# Tuning a minibinder against a Pyrococcus furiosus DUF4143 protein

The starting design is a 63-residue minibinder that lays two helices and their connecting loop across a mostly helical site on a DUF4143 domain-containing protein from Pyrococcus furiosus.

Target sequence, possibly one domain of the protein: MLTLTFLHNDGVKDTGHRIENIVALELLRRKYYQEPRLEIRYWMDSKGEVDFVVLTGFEVKELIQVSYSIDDIETKQREVGALLRASRLLKCNNLTVVTWDYEGTEVYKGKRVRFVPLWKWLLG

Starting binder: MSAREKLAKKFKEWVKELNKDLENGVEYSEEDKEDYAEIVEFMAKKFNLMDEDTEKLLKKLKQ

Modelled complex:
Amino acid sequence: MLTLTFLHNDGVKDTGHRIENIVALELLRRKYYQEPRLEIRYWMDSKGEVDFVVLTGFEVKELIQVSYSIDDIETKQREVGALLRASRLLKCNNLTVVTWDYEGTEVYKGKRVRFVPLWKWLLG
Amino acid sequence: MSAREKLAKKFKEWVKELNKDLENGVEYSEEDKEDYAEIVEFMAKKFNLMDEDTEKLLKKLKQ
């Protein structure tokens, strides 16, 4: 019997935070049901952060940002910039941005970044 | 099977997994239940799949 207990929000609610919480819970369910050796971590530097680092042992498998919307160019540049910096340091080119409704693949500095809406990511 | 049909099948499977988690005693915060209910409703409308399992899940999430 698995008990996933006590995943806490601090009571602050915005749309990006809501998506982030669902992604966290689903990564934990993936770990529990399919890949118990997965580790889910967080990355940050002086300029920003990447919400989820998914790894097995020492291999970083995926870097995941969560952003409700990327309509604002400054937000998009900040989110993608952090992914690119983390990609270089952690040597991972599997770069995903989970959004509410935007889907696409874009190339930045020779690296592909997938934008995946939450509903599709949940089923991927 | 089309890509849409494959995604609809995956949605049905995902709903069954969430129902099973709740039946096995997995606890979600009230905020997490609200978030899940919203996305499940969105997806059910997208696939036109407000079936018995989905209604059961939503009832549990909205308690």

All structures and binding effects here are computed predictions, not measurements.

Binder L7, F11, W14, I39, F42, M43 and F47 cover a hydrophobic patch made of target W100, L118, W119, L122 and L123. Nearby, acidic binder side chains pair with target K13, R18 and R29. Mutations always refer to the binder, and each candidate is built from, and compared with, the best design so far.

## Candidate 1: L7->A/E17->M/E30->P

L7 rests against target W119 and L123, E17 forms a salt bridge with target R29, and E30 has no lasting contact. Following these mutations, the complex shows greatly impaired predicted binding.

A7 only grazes target L123, and M17 meets target R29 without a charge pair. Binder Y36 also loses its hydrogen bond to target E26. Reduced hydrophobic coverage is a plausible cause, though a proline in the second helix may contribute.

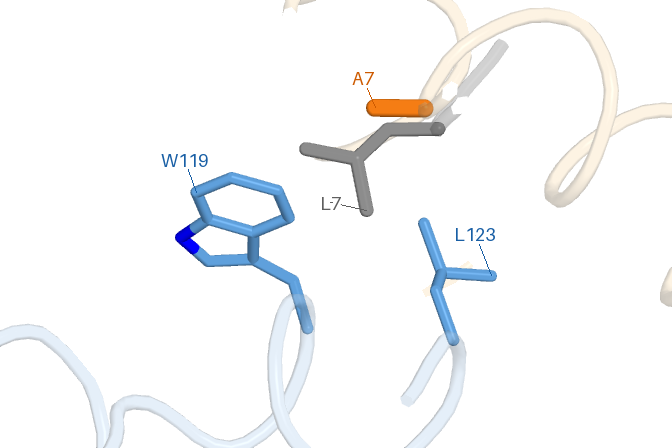
L7->A beside target W119 and L123, with the old side chain gray, the new one orange and target residues blue. Only one of the repeated predictions is pictured each time, with dashes for its possible hydrogen bonds; a bond that most other predictions lack is treated as absent in the text.

## Candidate 2: K10->R/E34->D/D35->E

K10 touches target L123. E34 and D35 both pair with target K13, and D35 also engages target R18 and I22. In this binder, the combination is predicted to reduce binding sharply.

R10 gains a hydrogen bond to the backbone of target L123, but D34 loses contact, E35 keeps only target I22, and the binder shifts. The charges are unchanged, which suggests that side-chain reach matters here.

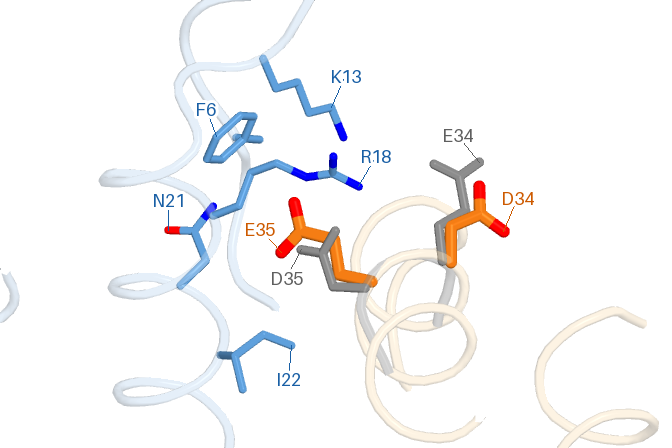
D35->E and E34->D near target K13, R18 and I22, with the old binder overlaid on the new pose.

## Candidate 3: W14->F

W14 lies against target E26, L122 and L123 and hydrogen-bonds to that glutamate. Our model estimates that W14->F diminishes binding.

F14 keeps the leucine contacts but loses target E26. Tryptophan probably suits this spot because it combines a broad nonpolar face with a ring NH donor, which phenylalanine lacks.

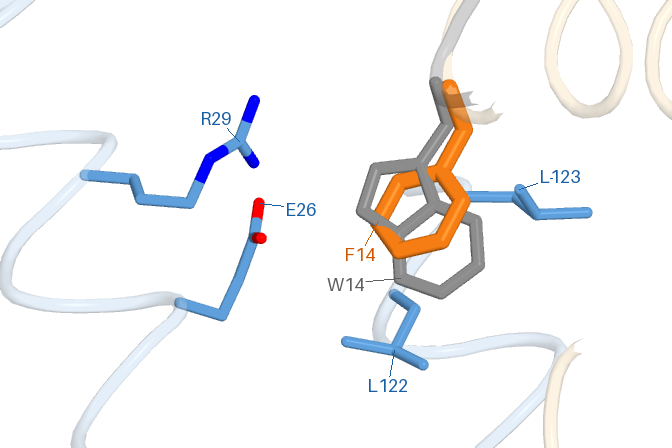
W14->F among target E26, R29, L122 and L123.

## Candidate 4: F47->I

F47 covers target W119 and L123. Following F47->I, the modelled complex shows impaired binding.

I47 just brushes target L123, and binder L7 loses contact with that leucine too. Hydrophobicity alone seems insufficient, as the shorter, branched side chain does not reach the target tryptophan.

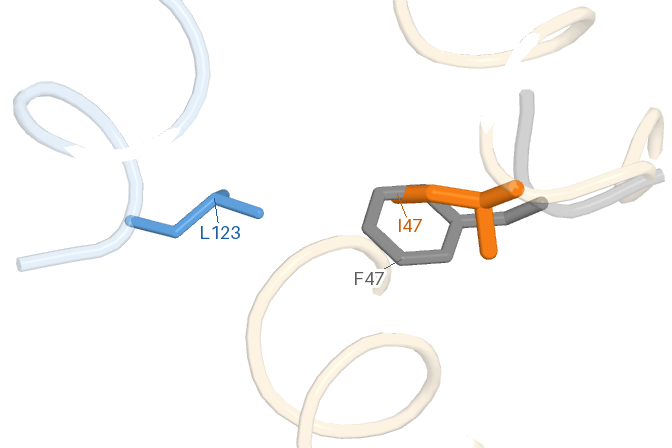
F47->I beside target L123, with the old binder overlaid on the new pose.

## Candidate 5: G25->R

G25 sits in the binder's loop without a persistent target contact. In this binder, G25->R does not appreciably alter predicted binding.

The arginine finds no steady partner either, which likely explains the result.

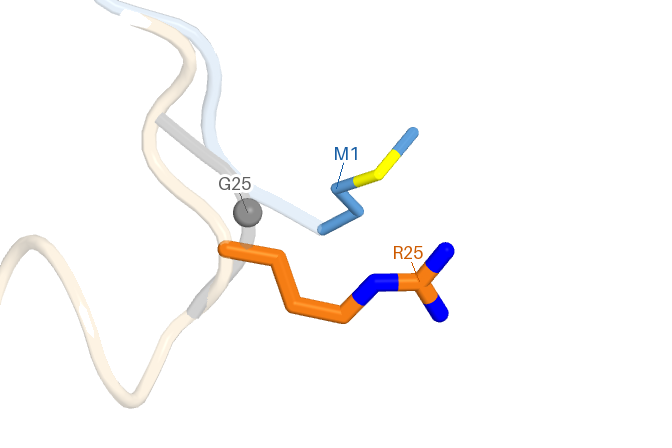
G25->R shown with target M1.

## Candidate 6: E34->K

E34, on the second helix, forms a salt bridge with target K13. Our model estimates that reversing its charge leaves binding about the same, so the starting design remains the best so far.

K34 gives up the bridge and gains no replacement. That pair appears dispensable, although a new hydrogen bond from binder K10 to the backbone of target L123 could compensate.

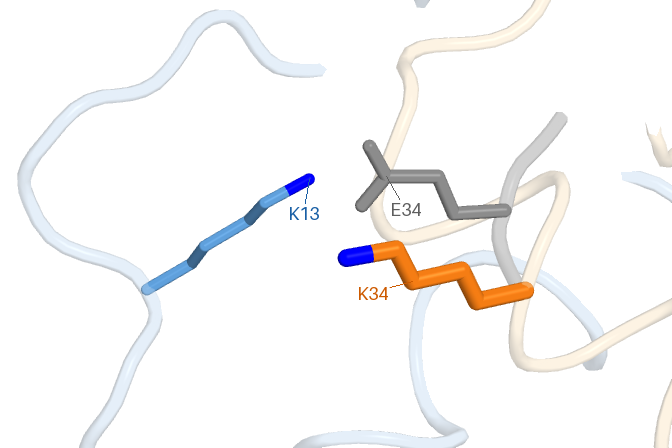
E34->K shown with target K13.

## Candidate 7: D32->S

D32 leans against target L25. Following D32->S, the complex shows improved predicted binding, and the mutation is carried forward.

S32 hydrogen-bonds to target N21 instead. A small neutral hydroxyl probably fits better than a carboxylate pressed against leucine, where the charge is hard to keep hydrated.

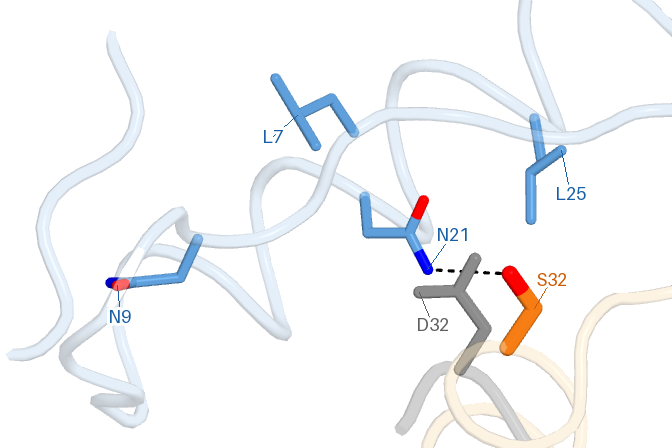
D32->S near target N21 and L25.

## Candidate 8: L7->Y/D35->N/F42->Y

L7 touches target W119 and L123, while F42 meets target W100 and W119. D35 now pairs with target R18, hydrogen-bonds to target N21 and touches target I22. In this binder, the set boosts computed binding, and all three mutations are kept.

Y7 extends its contacts to target K120, N35 keeps the same neighbours without the salt bridge, and Y42 stays on the tryptophans. Wider coverage by Y7 may help, but no single mutation can take the credit.

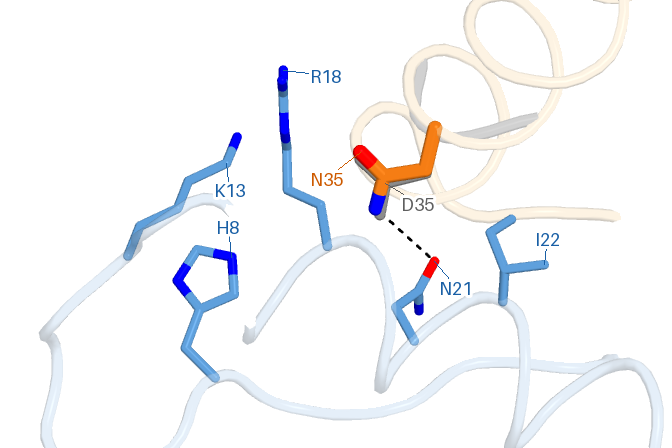
D35->N among target R18, N21 and I22.

## Candidate 9: K10->R/E17->S/A37->V

K10 lies along target L123, E17 pairs with target R29, and A37 makes no lasting contact. Our model estimates that these mutations boost binding, making this the best design so far.

R10 adds a hydrogen bond to the backbone of target L123, S17 hydrogen-bonds to target R29, and V37 stays off the interface. The revised polar contacts may be responsible, though their separate effects are unresolved.

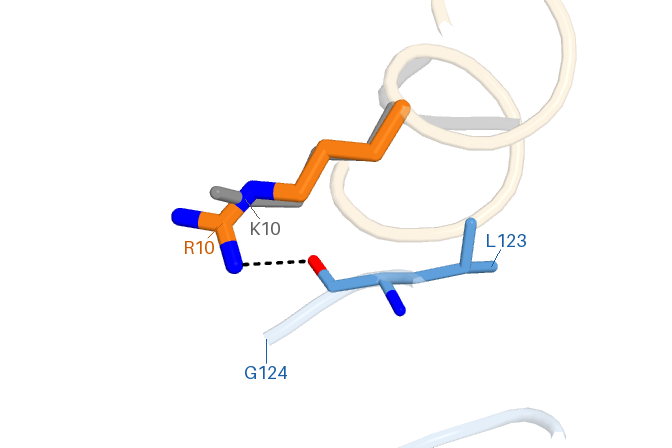
K10->R beside target L123 and G124.

## Candidate 10: Y7->A/L18->P/Y42->W

Y7 spans target W119, K120 and L123, L18 touches target R29, and Y42 sits on target W100 and W119. Following these mutations, predicted binding is severely impaired.

A7 hardly reaches the patch, while P18 and W42 keep their predecessors' partners. Binder S17 loses its hydrogen bond to target R29. Alanine at position 7 is again a suspect, and proline, lacking a backbone NH, may distort the first helix.

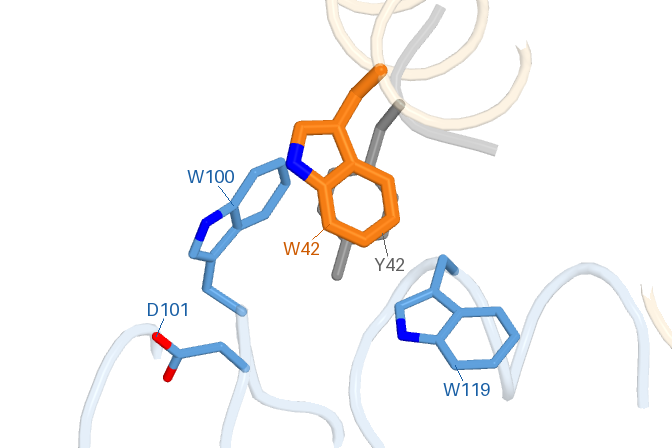
Y42->W near target W100, D101 and W119.

## Candidate 11: D21->F/S32->R/E38->R

D21 pairs with target R29 and hydrogen-bonds to target Y33. S32 bonds to target N21, and E38 pairs with target R18 while touching target W100. In this binder, the changes are expected to reduce binding.

The binder shifts, with F21 spreading over target L25, L28, R29, Y32 and Y33. R38 hydrogen-bonds to target Y68 and the backbone of target G16, while R32 merely touches target N21. The new contacts apparently fail to repay the lost salt bridges and serine hydrogen bond.

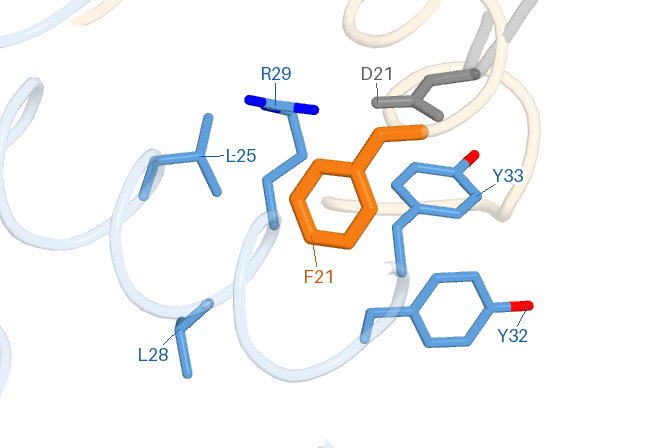
D21->F among target L25, L28, R29, Y32 and Y33.

## Candidate 12: R10->K/E34->D/E38->D

R10 bonds to the backbone of target L123, E34 now skims target R18, and E38 engages target R18 and W100. Our model estimates essentially no change in binding, so the set is not kept.

K10 loses the hydrogen bond but still touches target L123, and D34 remains marginal. D38 leaves target W100 yet retains its salt bridge. The surviving contacts seem sufficient, arguing against an essential role for R10.

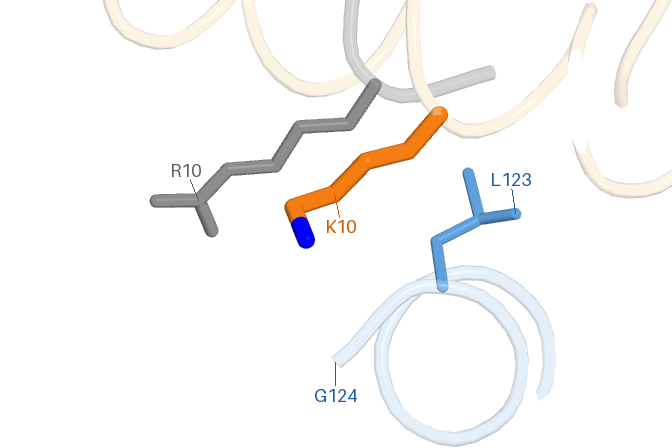
R10->K beside target L123 and G124.

## Candidate 13: F11->I/E31->K/E34->M

F11 contacts target L123, E31 hydrogen-bonds to target H17, and E34 grazes target R18. Following these mutations, the complex shows roughly unchanged predicted binding, and none is carried forward.

I11 still reaches target L123, whereas K31 and M34 have no steady partners. Position 11 seems to accept a smaller hydrophobic residue, and the two glutamates look peripheral.

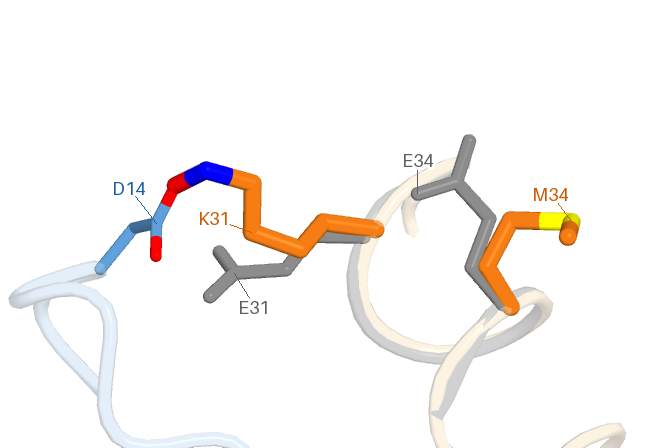
E31->K and E34->M shown with target D14, with the old binder overlaid on the new pose.

## Candidate 14: R10->L/N35->Q/M43->K

R10 bonds to the backbone of target L123, N35 hydrogen-bonds to target R18 and N21, and M43 nestles against target W119 and L123. In this binder, the combination drastically reduces predicted binding.

The binder cannot be placed reliably, so contacts offer no explanation. Lysine at 43 would plausibly bury a charge in the hydrophobic patch, and glutamine at 35 may be too long, like glutamate earlier.

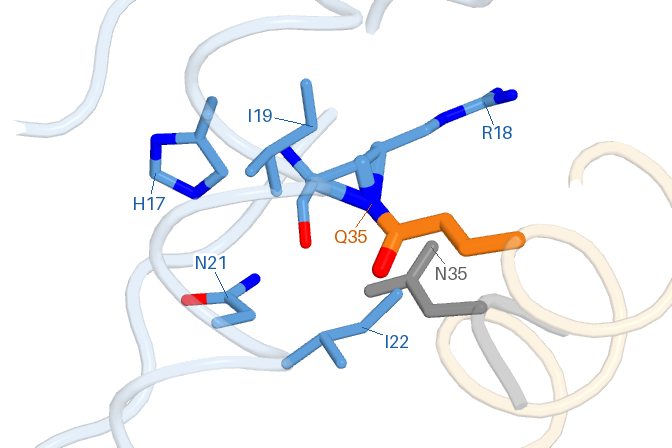
N35->Q shown with target H17, R18, N21 and I22.

## Candidate 15: Y36->F/I39->T/Y42->G

Y36 rests on target I22 and L25. I39 and Y42 both cover target W100 and W119, with I39 also reaching target L118. Our model estimates that these mutations diminish binding.

F36 keeps its contacts, but T39 makes only glancing ones and G42 has none that persist. Uncovering the target tryptophans is the likely cost, and glycine may also loosen the helix.

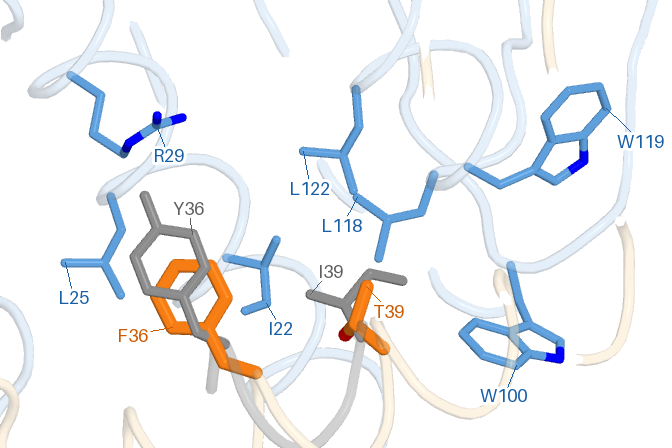
I39->T and Y36->F among target I22, L25, W100, L118 and W119.

## Candidate 16: S17->Y/D21->V/Y42->A

S17 hydrogen-bonds to target R29, D21 engages target R29 and Y33, and Y42 covers target W100 and W119. Following these mutations, the modelled complex shows impaired binding.

Y17 lies against target R29 and Y33, and V21 touches the latter, but the polar bonds are gone. A42 retains only target W100. Either the lost polar pairing or the missing ring at 42 could explain the decline.

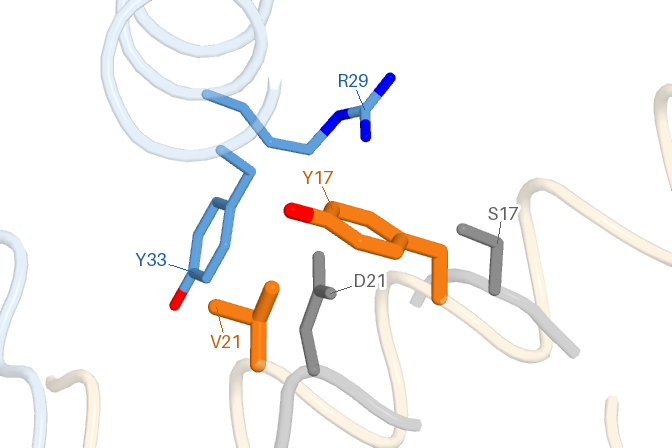
D21->V and S17->Y beside target R29 and Y33.

## Candidate 17: Y36->F

Y36 sits against target I22 and L25. In this binder, Y36->F alone does not noticeably alter predicted binding, so tyrosine stays.

F36 preserves the same contacts, suggesting that the hydroxyl is dispensable. This points to I39->T, Y42->G or both as the problem in candidate 15.

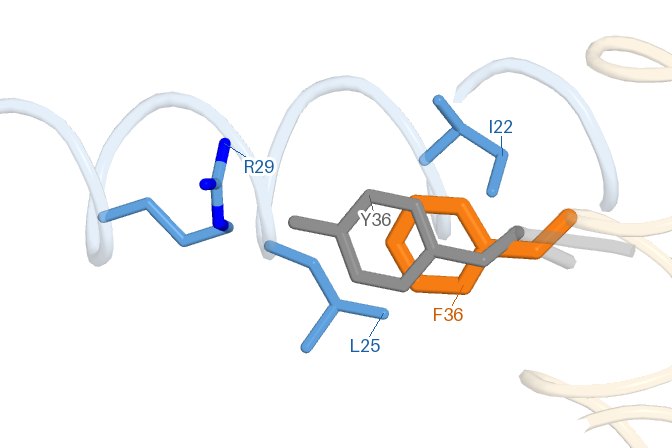
Y36->F near target I22, L25 and R29.

## What this target wants from a binder

The overall best is candidate 9, carrying L7->Y/K10->R/E17->S/D32->S/D35->N/A37->V/F42->Y. Its predicted binding is far better than the starting design's, and its interface is modelled with confidence.

Final binder: MSAREKYAKRFKEWVKSLNKDLENGVEYSEESKENYVEIVEYMAKKFNLMDEDTEKLLKKLKQ

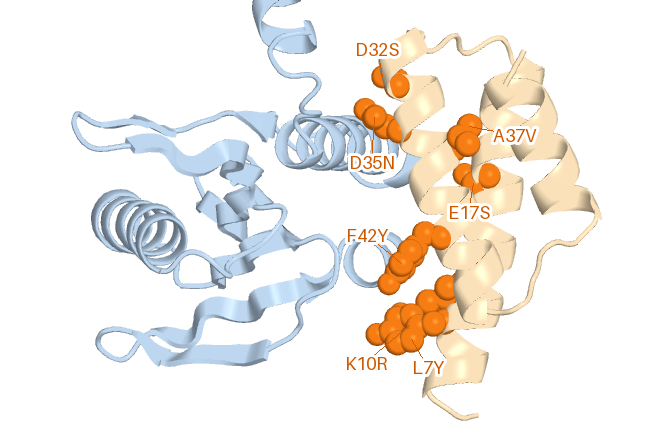
The final complex, with the target pale blue, the binder pale orange and side chains that differ from the start as orange spheres.

The predictions favor generous hydrophobic coverage of target W100, W119 and L123. On the binder, that means aromatics at 7, 42 and 47, supported by nonpolar I39 and M43. Single mutations give the clearest support for F47 and for W14, which also donates a hydrogen bond to target E26.

On the polar side, they favor compact, well-matched side chains: serine at 32 for target N21, asparagine at 35 for target R18 and N21, and acids at 21 and 38 facing target R29 and R18, respectively. Of these, only the serine is tested alone. Binder positions 25, 31 and 34 look permissive, while 10 accepts lysine or arginine, 11 accepts isoleucine and 36 accepts phenylalanine.

The predictions disfavor shrinking the residues over the hydrophobic patch. On the less certain evidence of combined mutations, they also argue against a charge at binder position 43, a longer side chain at 35 and proline in either helix.